# Reading a minibinder interface, side chain by side chain

An aspartate sits on a surface loop of our target, offering its negative charge beside a patch of greasy helical side chains. The target is a glycoside hydrolase family 92 protein from Candidatus Lokiarchaeota, and its designed partner is a helical minibinder of 76 residues.

Target sequence: MRFGYSPPDSIARFTANGFILRDENKDIEIKYVDLVRVTIDTTDQGPWLPDCFWVLTHEGGREIIIENDDPCAVILLGALQKALPGFDNDAVIKAMASTDYNSFPAWDKGKSWKE

Starting binder: MKKEKFERFLEALRKYPDDKSSFIRAIIAYLVESGEDKGDREEAIYFLQKLSKVEDEKEFIFWRDAVLNYFEAKLQ

Co-folded model of the target and the binder:
Amino acid sequence: MRFGYSPPDSIARFTANGFILRDENKDIEIKYVDLVRVTIDTTDQGPWLPDCFWVLTHEGGREIIIENDDPCAVILLGALQKALPGFDNDAVIKAMASTDYNSFPAWDKGKSWKE
Amino acid sequence: MKKEKFERFLEALRKYPDDKSSFIRAIIAYLVESGEDKGDREEAIYFLQKLSKVEDEKEFIFWRDAVLNYFEAKLQ
């Protein structure tokens, strides 16, 4: 579970293999095959502050953070469900019902080589 | 199972009628639980995108009422 959050990212568009992050200087391509983990983080900060975030961890450790009330969030949900084998829909449901500060793992690339 | 999920969804929508985040969360949970029910899925996505773009209380009330009217009418 991470403390606090980075400034949210913006998705410019989706592609067949991933999505493009909006950057002031250039577009940054994120491919689904390069994602390591998806979690949904919730806070208890009330209705006037962002309280639910999609956190996508990329190879190399970069975290891509999309607010749940971003118009792209529902499109992202559908894209992850299609592209990530074993994506955990129950984690999403639990996160949407959460009123606490919490983190809900929805997908992990399966790094179980030595566990 | 579909009717029970739908009633739970309506309860979630009504619980915090002044909270935009609560509406967005309820609709996303409904989309996940309902799967590929194409008619309701397209309308739910439409409403989510409208709710996400709301900028003031007047717009929120309009779209909140539209969401409630649509889904409550399907409870029969």

Every structure and binding effect here is computed rather than measured. All mutations are in the binder, and each variant is compared with the reference, the best design so far.

## Around the target's acidic loops

Q: Binder Ser52, on helix 3, hydrogen-bonds to the backbone of target Asp69 and rests against target Pro71. With p.Ser52Gly, would the binder hold on more firmly?

A: Yes, the prediction is a firmer hold, and this becomes the reference. Gly52 only grazes those residues, so the contacts do not explain the gain. Perhaps having no side chain lets the helix settle more comfortably.

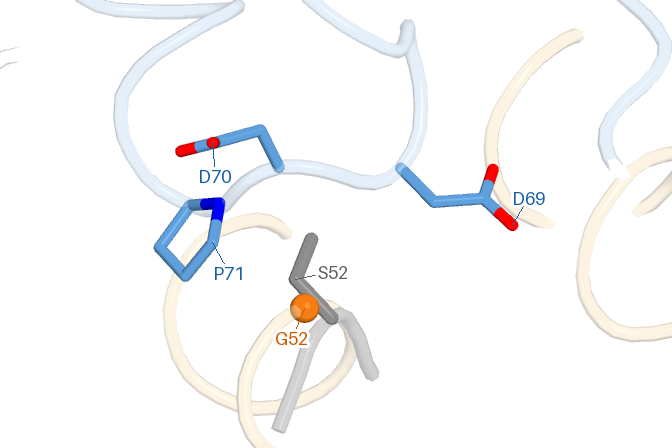
The p.Ser52Gly site, with the old side chain in gray, the new residue in orange, and target Asp69, Asp70 and Pro71 in blue. Throughout, dashed lines are the polar contacts of just the one model drawn; the text counts only contacts that most of the models share.

Q: Binder Ser22 and Phe60 make no lasting contact with the target. Would a variant with p.Ser22Lys and p.Phe60Tyr bind more weakly or more strongly?

A: More strongly, the model says, and both mutations carry forward. Lys22 forms a salt bridge with target Asp51, while Tyr60 finds no steady partner in this structure. The charge pair is the likelier cause, though neither mutation is tested alone.

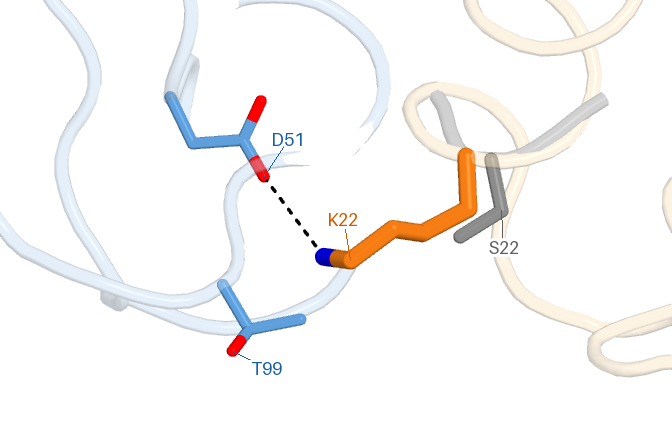
The p.Ser22Lys mutation beside target Asp51 and Thr99.

Q: Binder Asp19 brushes target Pro47, and binder Arg25 and Ile28 lean on target Met96. Arg25 also pairs with target Asp51 and hydrogen-bonds to the backbone at Asp51, Met96 and Ser98. If we make p.Asp19His, p.Arg25Lys and p.Ile28Thr, do we lose affinity?

A: No, predicted affinity rises, and all three join the reference. His19 hydrogen-bonds to the backbone of target Gln45 and lies against Gly46, Pro47 and Asp51 in that loop. Lys25 keeps the salt bridge and the Ser98 bond while touching target Cys52 and Met96, and Thr28 stays on Met96.

Nearby, binder Tyr16 meets target Thr99, binder Lys20 meets target Trp48, and binder Ser21 moves its hydrogen bond from target Asp51 to Asp69. Removing a negative charge near an acidic loop may help, but the credit cannot be divided.

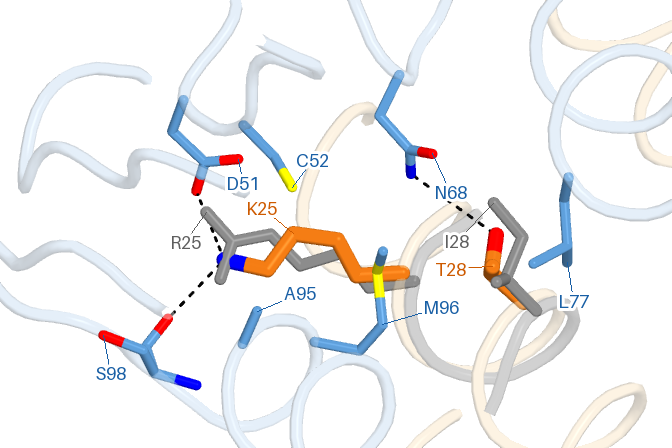
The p.Arg25Lys and p.Ile28Thr mutations among target Asp51, Cys52, Asn68, Met96 and Ser98.

## Helix 2 and its neighbours

Q: Binder Leu31 skims target Val74, and binder Glu57 lies against target Trp48. True or false: p.Leu31Lys with p.Glu57Lys makes a weaker binder.

A: False, it is modelled as stronger, and both are kept. Lys31 rests on Val74 and hydrogen-bonds to target Gln81, while Lys57 stays on Trp48. Binder Thr28 gains a hydrogen bond to target Asn68, and binder Val32 leaves target Leu77. Lysine's greasy stem and polar tip plausibly suit position 31, although added positive charge at either site could favor this acidic target.

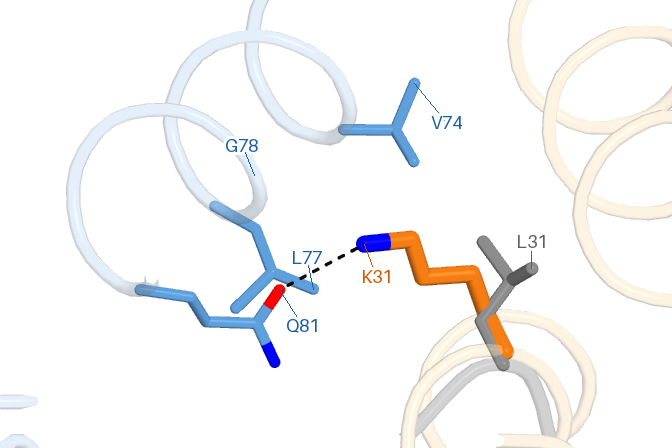
The p.Leu31Lys mutation with target Val74, Leu77, Gly78 and Gln81.

Q: Binder Tyr16 just reaches target Thr99, and binder Lys25 engages target Asp51, Cys52, Met96 and Ser98. Would p.Tyr16Phe with p.Lys25Met give a firmer grip?

A: No, the predicted grip is far looser, and the reference stands. The binder docks differently, with Phe16 on target Ala97, Ser98 and Thr99, and Met25 among target Trp54, Ala73, Val74, Leu77 and Met96. Losing the charge at position 25 may remove an anchor that sets the orientation.

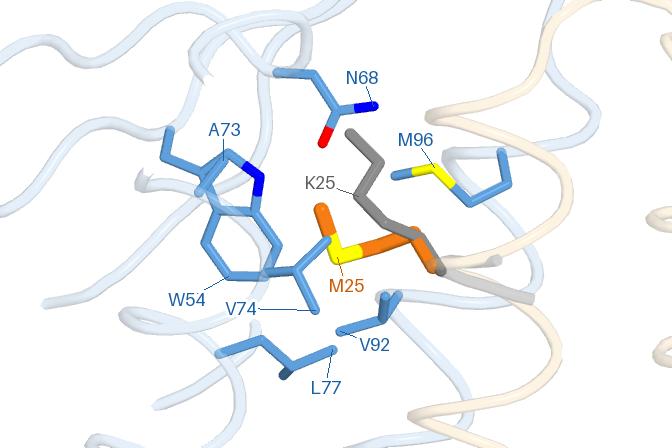
The p.Lys25Met mutation near target Trp54, Val74, Leu77 and Met96, with the reference binder overlaid on the variant's pose.

Q: Binder Lys20 touches target Trp48 and shares a backbone hydrogen bond with target Pro47, while binder Leu48 sits on target Val74. Would p.Lys20Leu with p.Leu48Met weaken binding or strengthen it?

A: Weaken it greatly, by prediction, so neither is kept. The model cannot place this binder reliably, leaving no new contacts to read. Either the lost charge or a poorer fit at Val74 could be responsible.

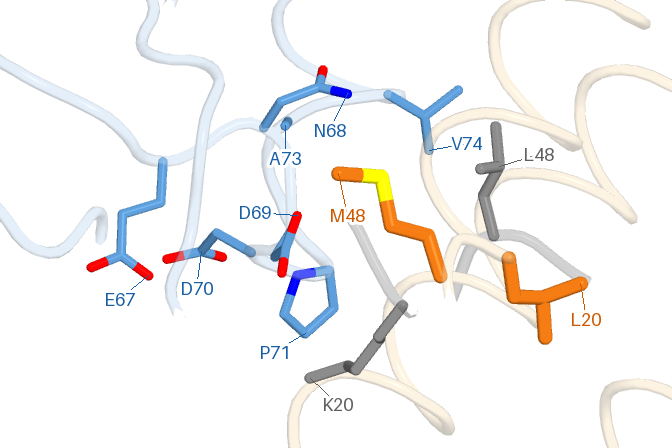
The p.Lys20Leu and p.Leu48Met variant overlaid on the reference pose, near target Asn68, Asp69, Pro71 and Val74.

Q: Binder Lys20 lies along target Pro47 and Trp48, and binder Lys25 pairs with target Asp51. Do p.Lys20Ile and p.Lys25Glu cost us affinity?

A: Yes, computed affinity falls steeply, and we keep the reference. No trustworthy complex emerges. Glutamate would probably repel Asp51, though the change at position 20 may also hurt.

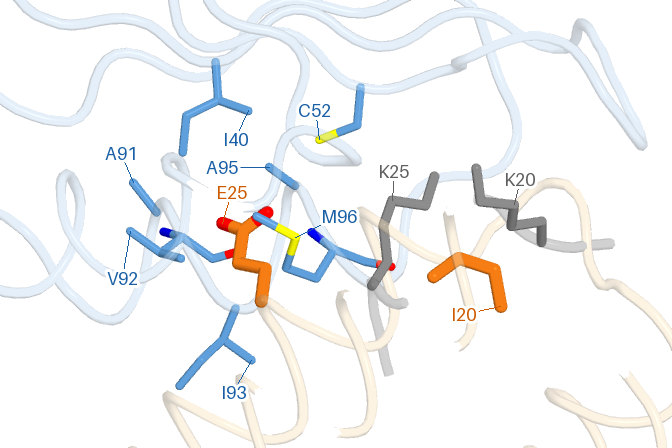
The p.Lys25Glu and p.Lys20Ile variant overlaid on the reference pose, near target Cys52, Val92, Ala95 and Met96.

## Facing the target's helices

Q: Binder Gln49 lightly touches target Pro71, Val74 and Ile75. True or false: p.Gln49Ser weakens binding.

A: True, predicted binding is far weaker, and the mutation is dropped. Ser49 grazes only Pro71, and binder Lys53 loses its contact with that proline, although binder Lys31 and Val32 gain target Leu77. Serine may be too small for this hydrophobic patch, but these modest shifts hardly explain so large a loss.

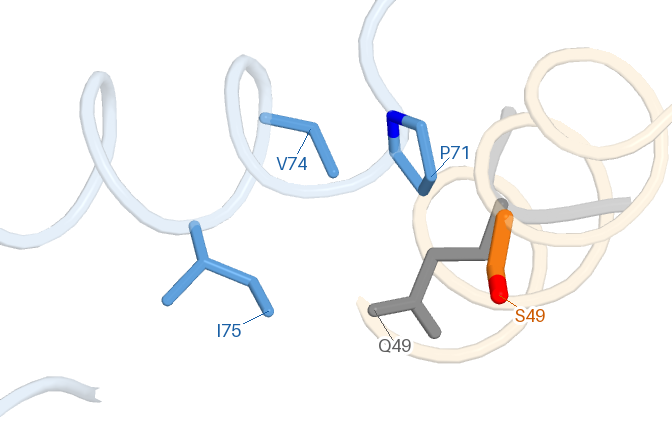
The p.Gln49Ser mutation opposite target Pro71, Val74 and Ile75.

Q: Binder Ala29 nestles against target Met96, and binder Gly52 skims target Asp69 and Pro71. With p.Ala29Phe and p.Gly52Val, would the binder hold more tightly?

A: No, far less tightly in the model, so the reference stays. The variant has no dependable placement. Both mutations add bulk where the partners come close, which suggests crowding at one site or both.

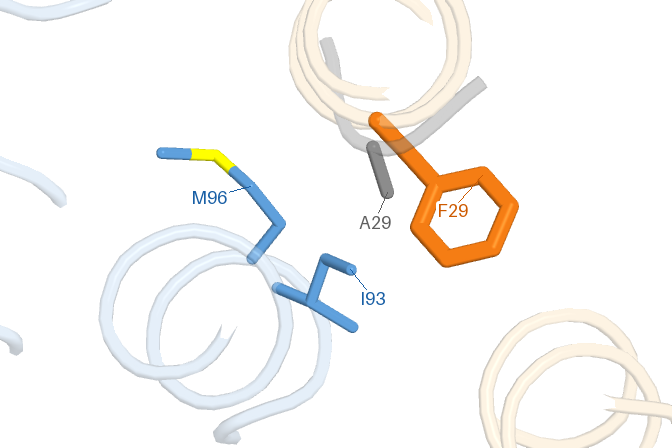
The p.Ala29Phe mutation beside target Ile93 and Met96.

Q: Binder Lys25 bridges to target Asp51, while binder Ile45 and Lys53 cover target Val74 and Pro71, respectively. Is a variant with p.Lys25Arg, p.Ile45Thr and p.Lys53Ala weaker or stronger?

A: It is expected to be weaker and is set aside. Arg25 keeps lysine's contacts and adds a hydrogen bond to the backbone of target Ala95. Thr45 still meets Val74, but Ala53 scarcely reaches Pro71, and binder Lys31 loses its bond to target Gln81. Thinner packing along helix 3 may outweigh the added bond.

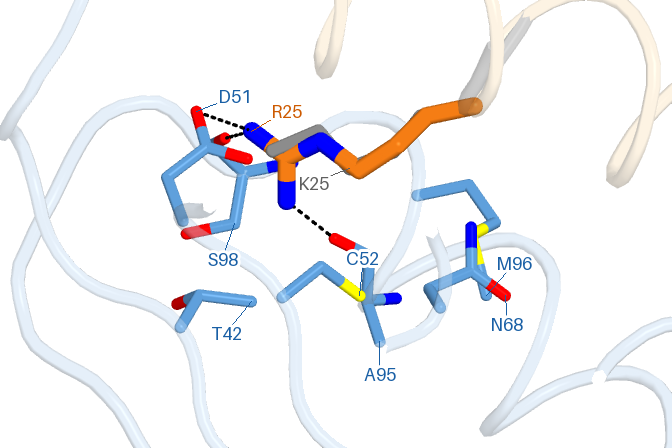
The p.Lys25Arg mutation among target Asp51, Cys52, Ala95, Met96 and Ser98.

## Along the edges of the interface

Q: Binder His19 lies along target Gln45 to Pro47. Binder Lys22 pairs with target Asp51 and touches target Thr99, which binder Tyr16 also brushes. If we make p.Tyr16His, p.His19Phe and p.Lys22Val, do we lose affinity?

A: Yes, predicted affinity drops sharply, and none is retained. The binder's placement is uncertain. Phenylalanine cannot supply histidine's hydrogen bond, nor valine a salt bridge, so lost polar anchoring is a reasonable guess.

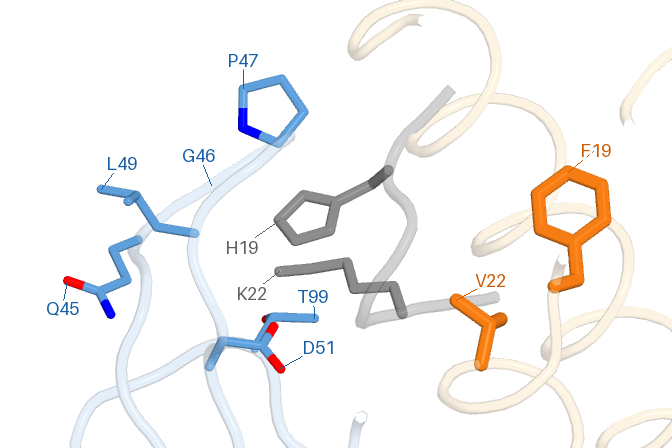
The p.His19Phe and p.Lys22Val mutations overlaid on the reference pose, with target Gln45, Pro47, Asp51 and Thr99.

Q: Binder Ala29 touches target Met96, and in the current reference binder Tyr60 rests on target Trp48. True or false: p.Ala29Asp with p.Tyr60Met makes a weaker binder.

A: True, it is computed to be much weaker, and the reference is unchanged. No convincing arrangement appears. A carboxylate pressed against methionine is probably costly, and losing an aromatic neighbour for Trp48 may add to that.

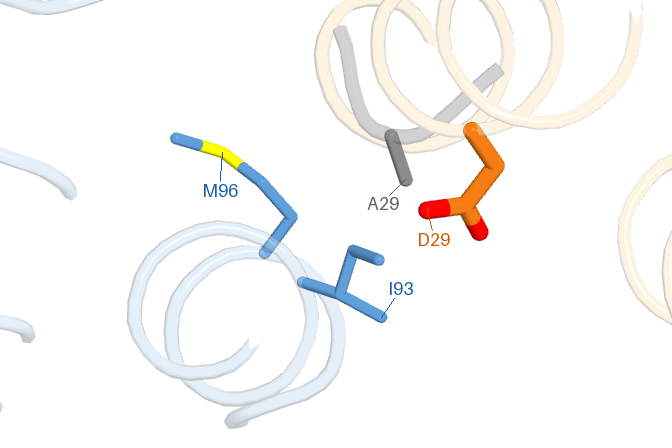
The p.Ala29Asp mutation overlaid on the reference pose, beside target Ile93 and Met96.

Q: Binder Gln49 sits just within reach of target Pro71, Val74 and Ile75. Would p.Gln49Ile make the hold firmer?

A: Yes, the modelled hold is firmer, and this is the new reference. Ile49 touches the same residues just as lightly, so contacts alone give no explanation. Given the serine result, a sizeable nonpolar side chain seems to suit this greasy patch.

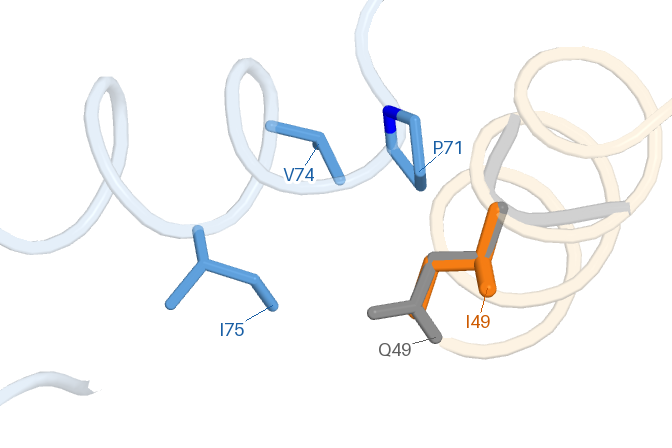
The p.Gln49Ile mutation opposite target Pro71, Val74 and Ile75.

## The start of helix 2 and its supporting contacts

Q: Binder Lys22 engages target Asp51 and Thr99, and binder Lys53 lies on target Pro71. Would p.Lys22Ala with p.Lys53Tyr bind more weakly or more strongly?

A: Far more weakly, the model predicts, so both lysines stay. No reliable complex is found. Alanine cannot form the salt bridge, and tyrosine may fit poorly at Pro71, but we cannot separate these effects.

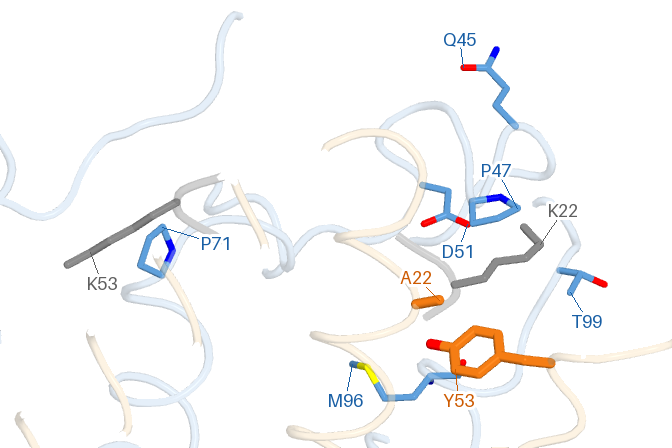
The p.Lys22Ala and p.Lys53Tyr mutations with target Asp51, Pro71 and Thr99.

Q: Binder His19 and Lys22 both contact the loop bearing target Asp51, while binder Thr28 bonds to target Asn68 and touches target Met96. Do p.His19Ser, p.Lys22Asn and p.Thr28Ile lower affinity?

A: Yes, the predicted loss is large, and the reference holds. The docking is too uncertain to interpret. Shorter side chains may fail to reach the loop, and isoleucine lacks the hydroxyl that Asn68 could use.

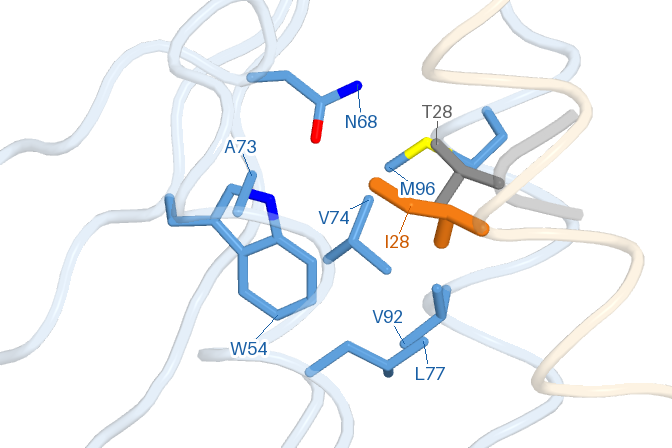
The p.Thr28Ile mutation among target Trp54, Asn68, Val74, Leu77 and Met96.

Q: Binder Ser21 tucks against target Pro50 and Asp51 and hydrogen-bonds to target Asp69. Binder Tyr16 and Ile45 touch target Thr99 and Val74, respectively. True or false: p.Tyr16Thr, p.Ser21Lys and p.Ile45Leu together weaken binding.

A: True, computed binding is far weaker, and all three are discarded. The model settles on no clear position. Lysine may be too large for serine's niche despite the acidic surroundings, though the other mutations could contribute.

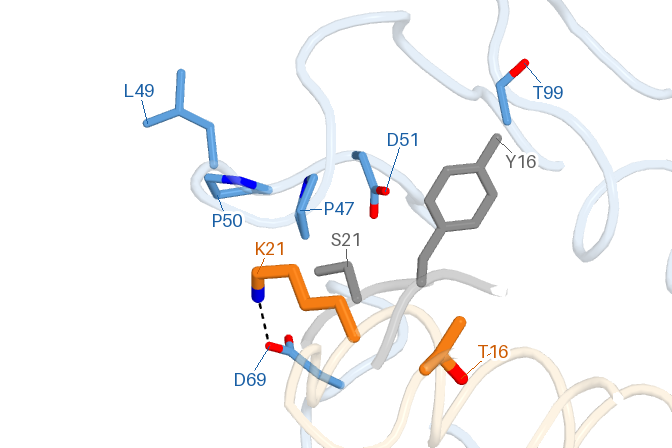
The p.Ser21Lys and p.Tyr16Thr mutations with target Pro50, Asp51, Asp69 and Thr99.

Q: Binder Ser21 bonds to target Asp69, while binder Lys53 and Lys57 lie on target Pro71 and Trp48, respectively. Would p.Ser21Val, p.Lys53Tyr and p.Lys57Glu tighten the grip?

A: No, the expected grip is much looser, and the reference remains. There is no credible pose to inspect. Possible causes include the missing hydroxyl, a bulky ring beside Pro71 and extra negative charge.

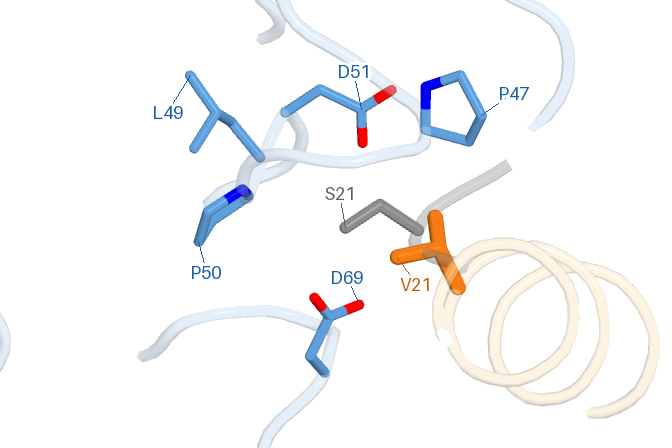
The p.Ser21Val mutation among target Pro47, Leu49, Pro50, Asp51 and Asp69.

## The whole interface

The best design carries p.Asp19His, p.Ser22Lys, p.Arg25Lys, p.Ile28Thr, p.Leu31Lys, p.Gln49Ile, p.Ser52Gly, p.Glu57Lys and p.Phe60Tyr. It is predicted to bind far better than the start, with a confidently modelled interface.

Final binder: MKKEKFERFLEALRKYPDHKSKFIKAITAYKVESGEDKGDREEAIYFLIKLGKVEDKKEYIFWRDAVLNYFEAKLQ

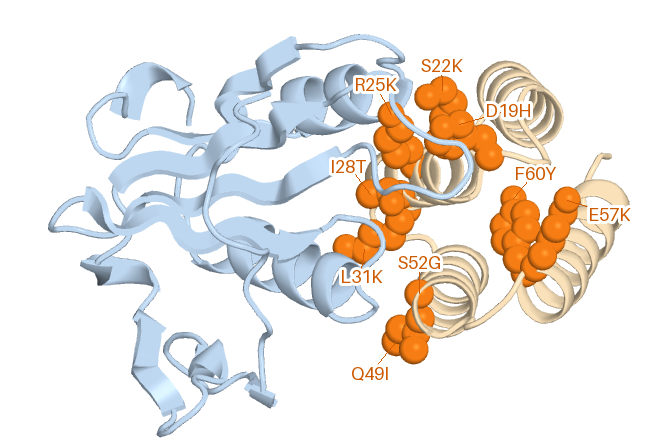
The whole final complex, with the target in pale blue, the binder in pale orange and side chains that differ from the start as orange spheres.

So what does this target want? The predictions favor a binder whose helix 2 brings Lys22 and Lys25 to target Asp51, with binder His19 along the same loop. They also favor small hydroxyl side chains, binder Ser21 and Thr28, facing target Asp69 and Asn68.

Around this polar centre, the favored design fits binder Ala29 against target Met96 and binder Val32 against target Val92 and Ile93. Helix 3 offers nonpolar Ile45, Leu48 and Ile49 to the patch around target Val74, with Gly52 and Lys53 beside target Pro71. At the edges, binder Lys31 reaches target Gln81, and binder Lys20, Lys57 and Tyr60 gather around target Trp48.

The predictions argue against stripping positive charge from helix 2, placing acids at binder positions 25 or 29, enlarging positions 21, 29 or 52, and shrinking position 49 to serine. Only positions 49 and 52 are tested by single mutations, so the other preferences are inferred from combined changes and modelled contacts.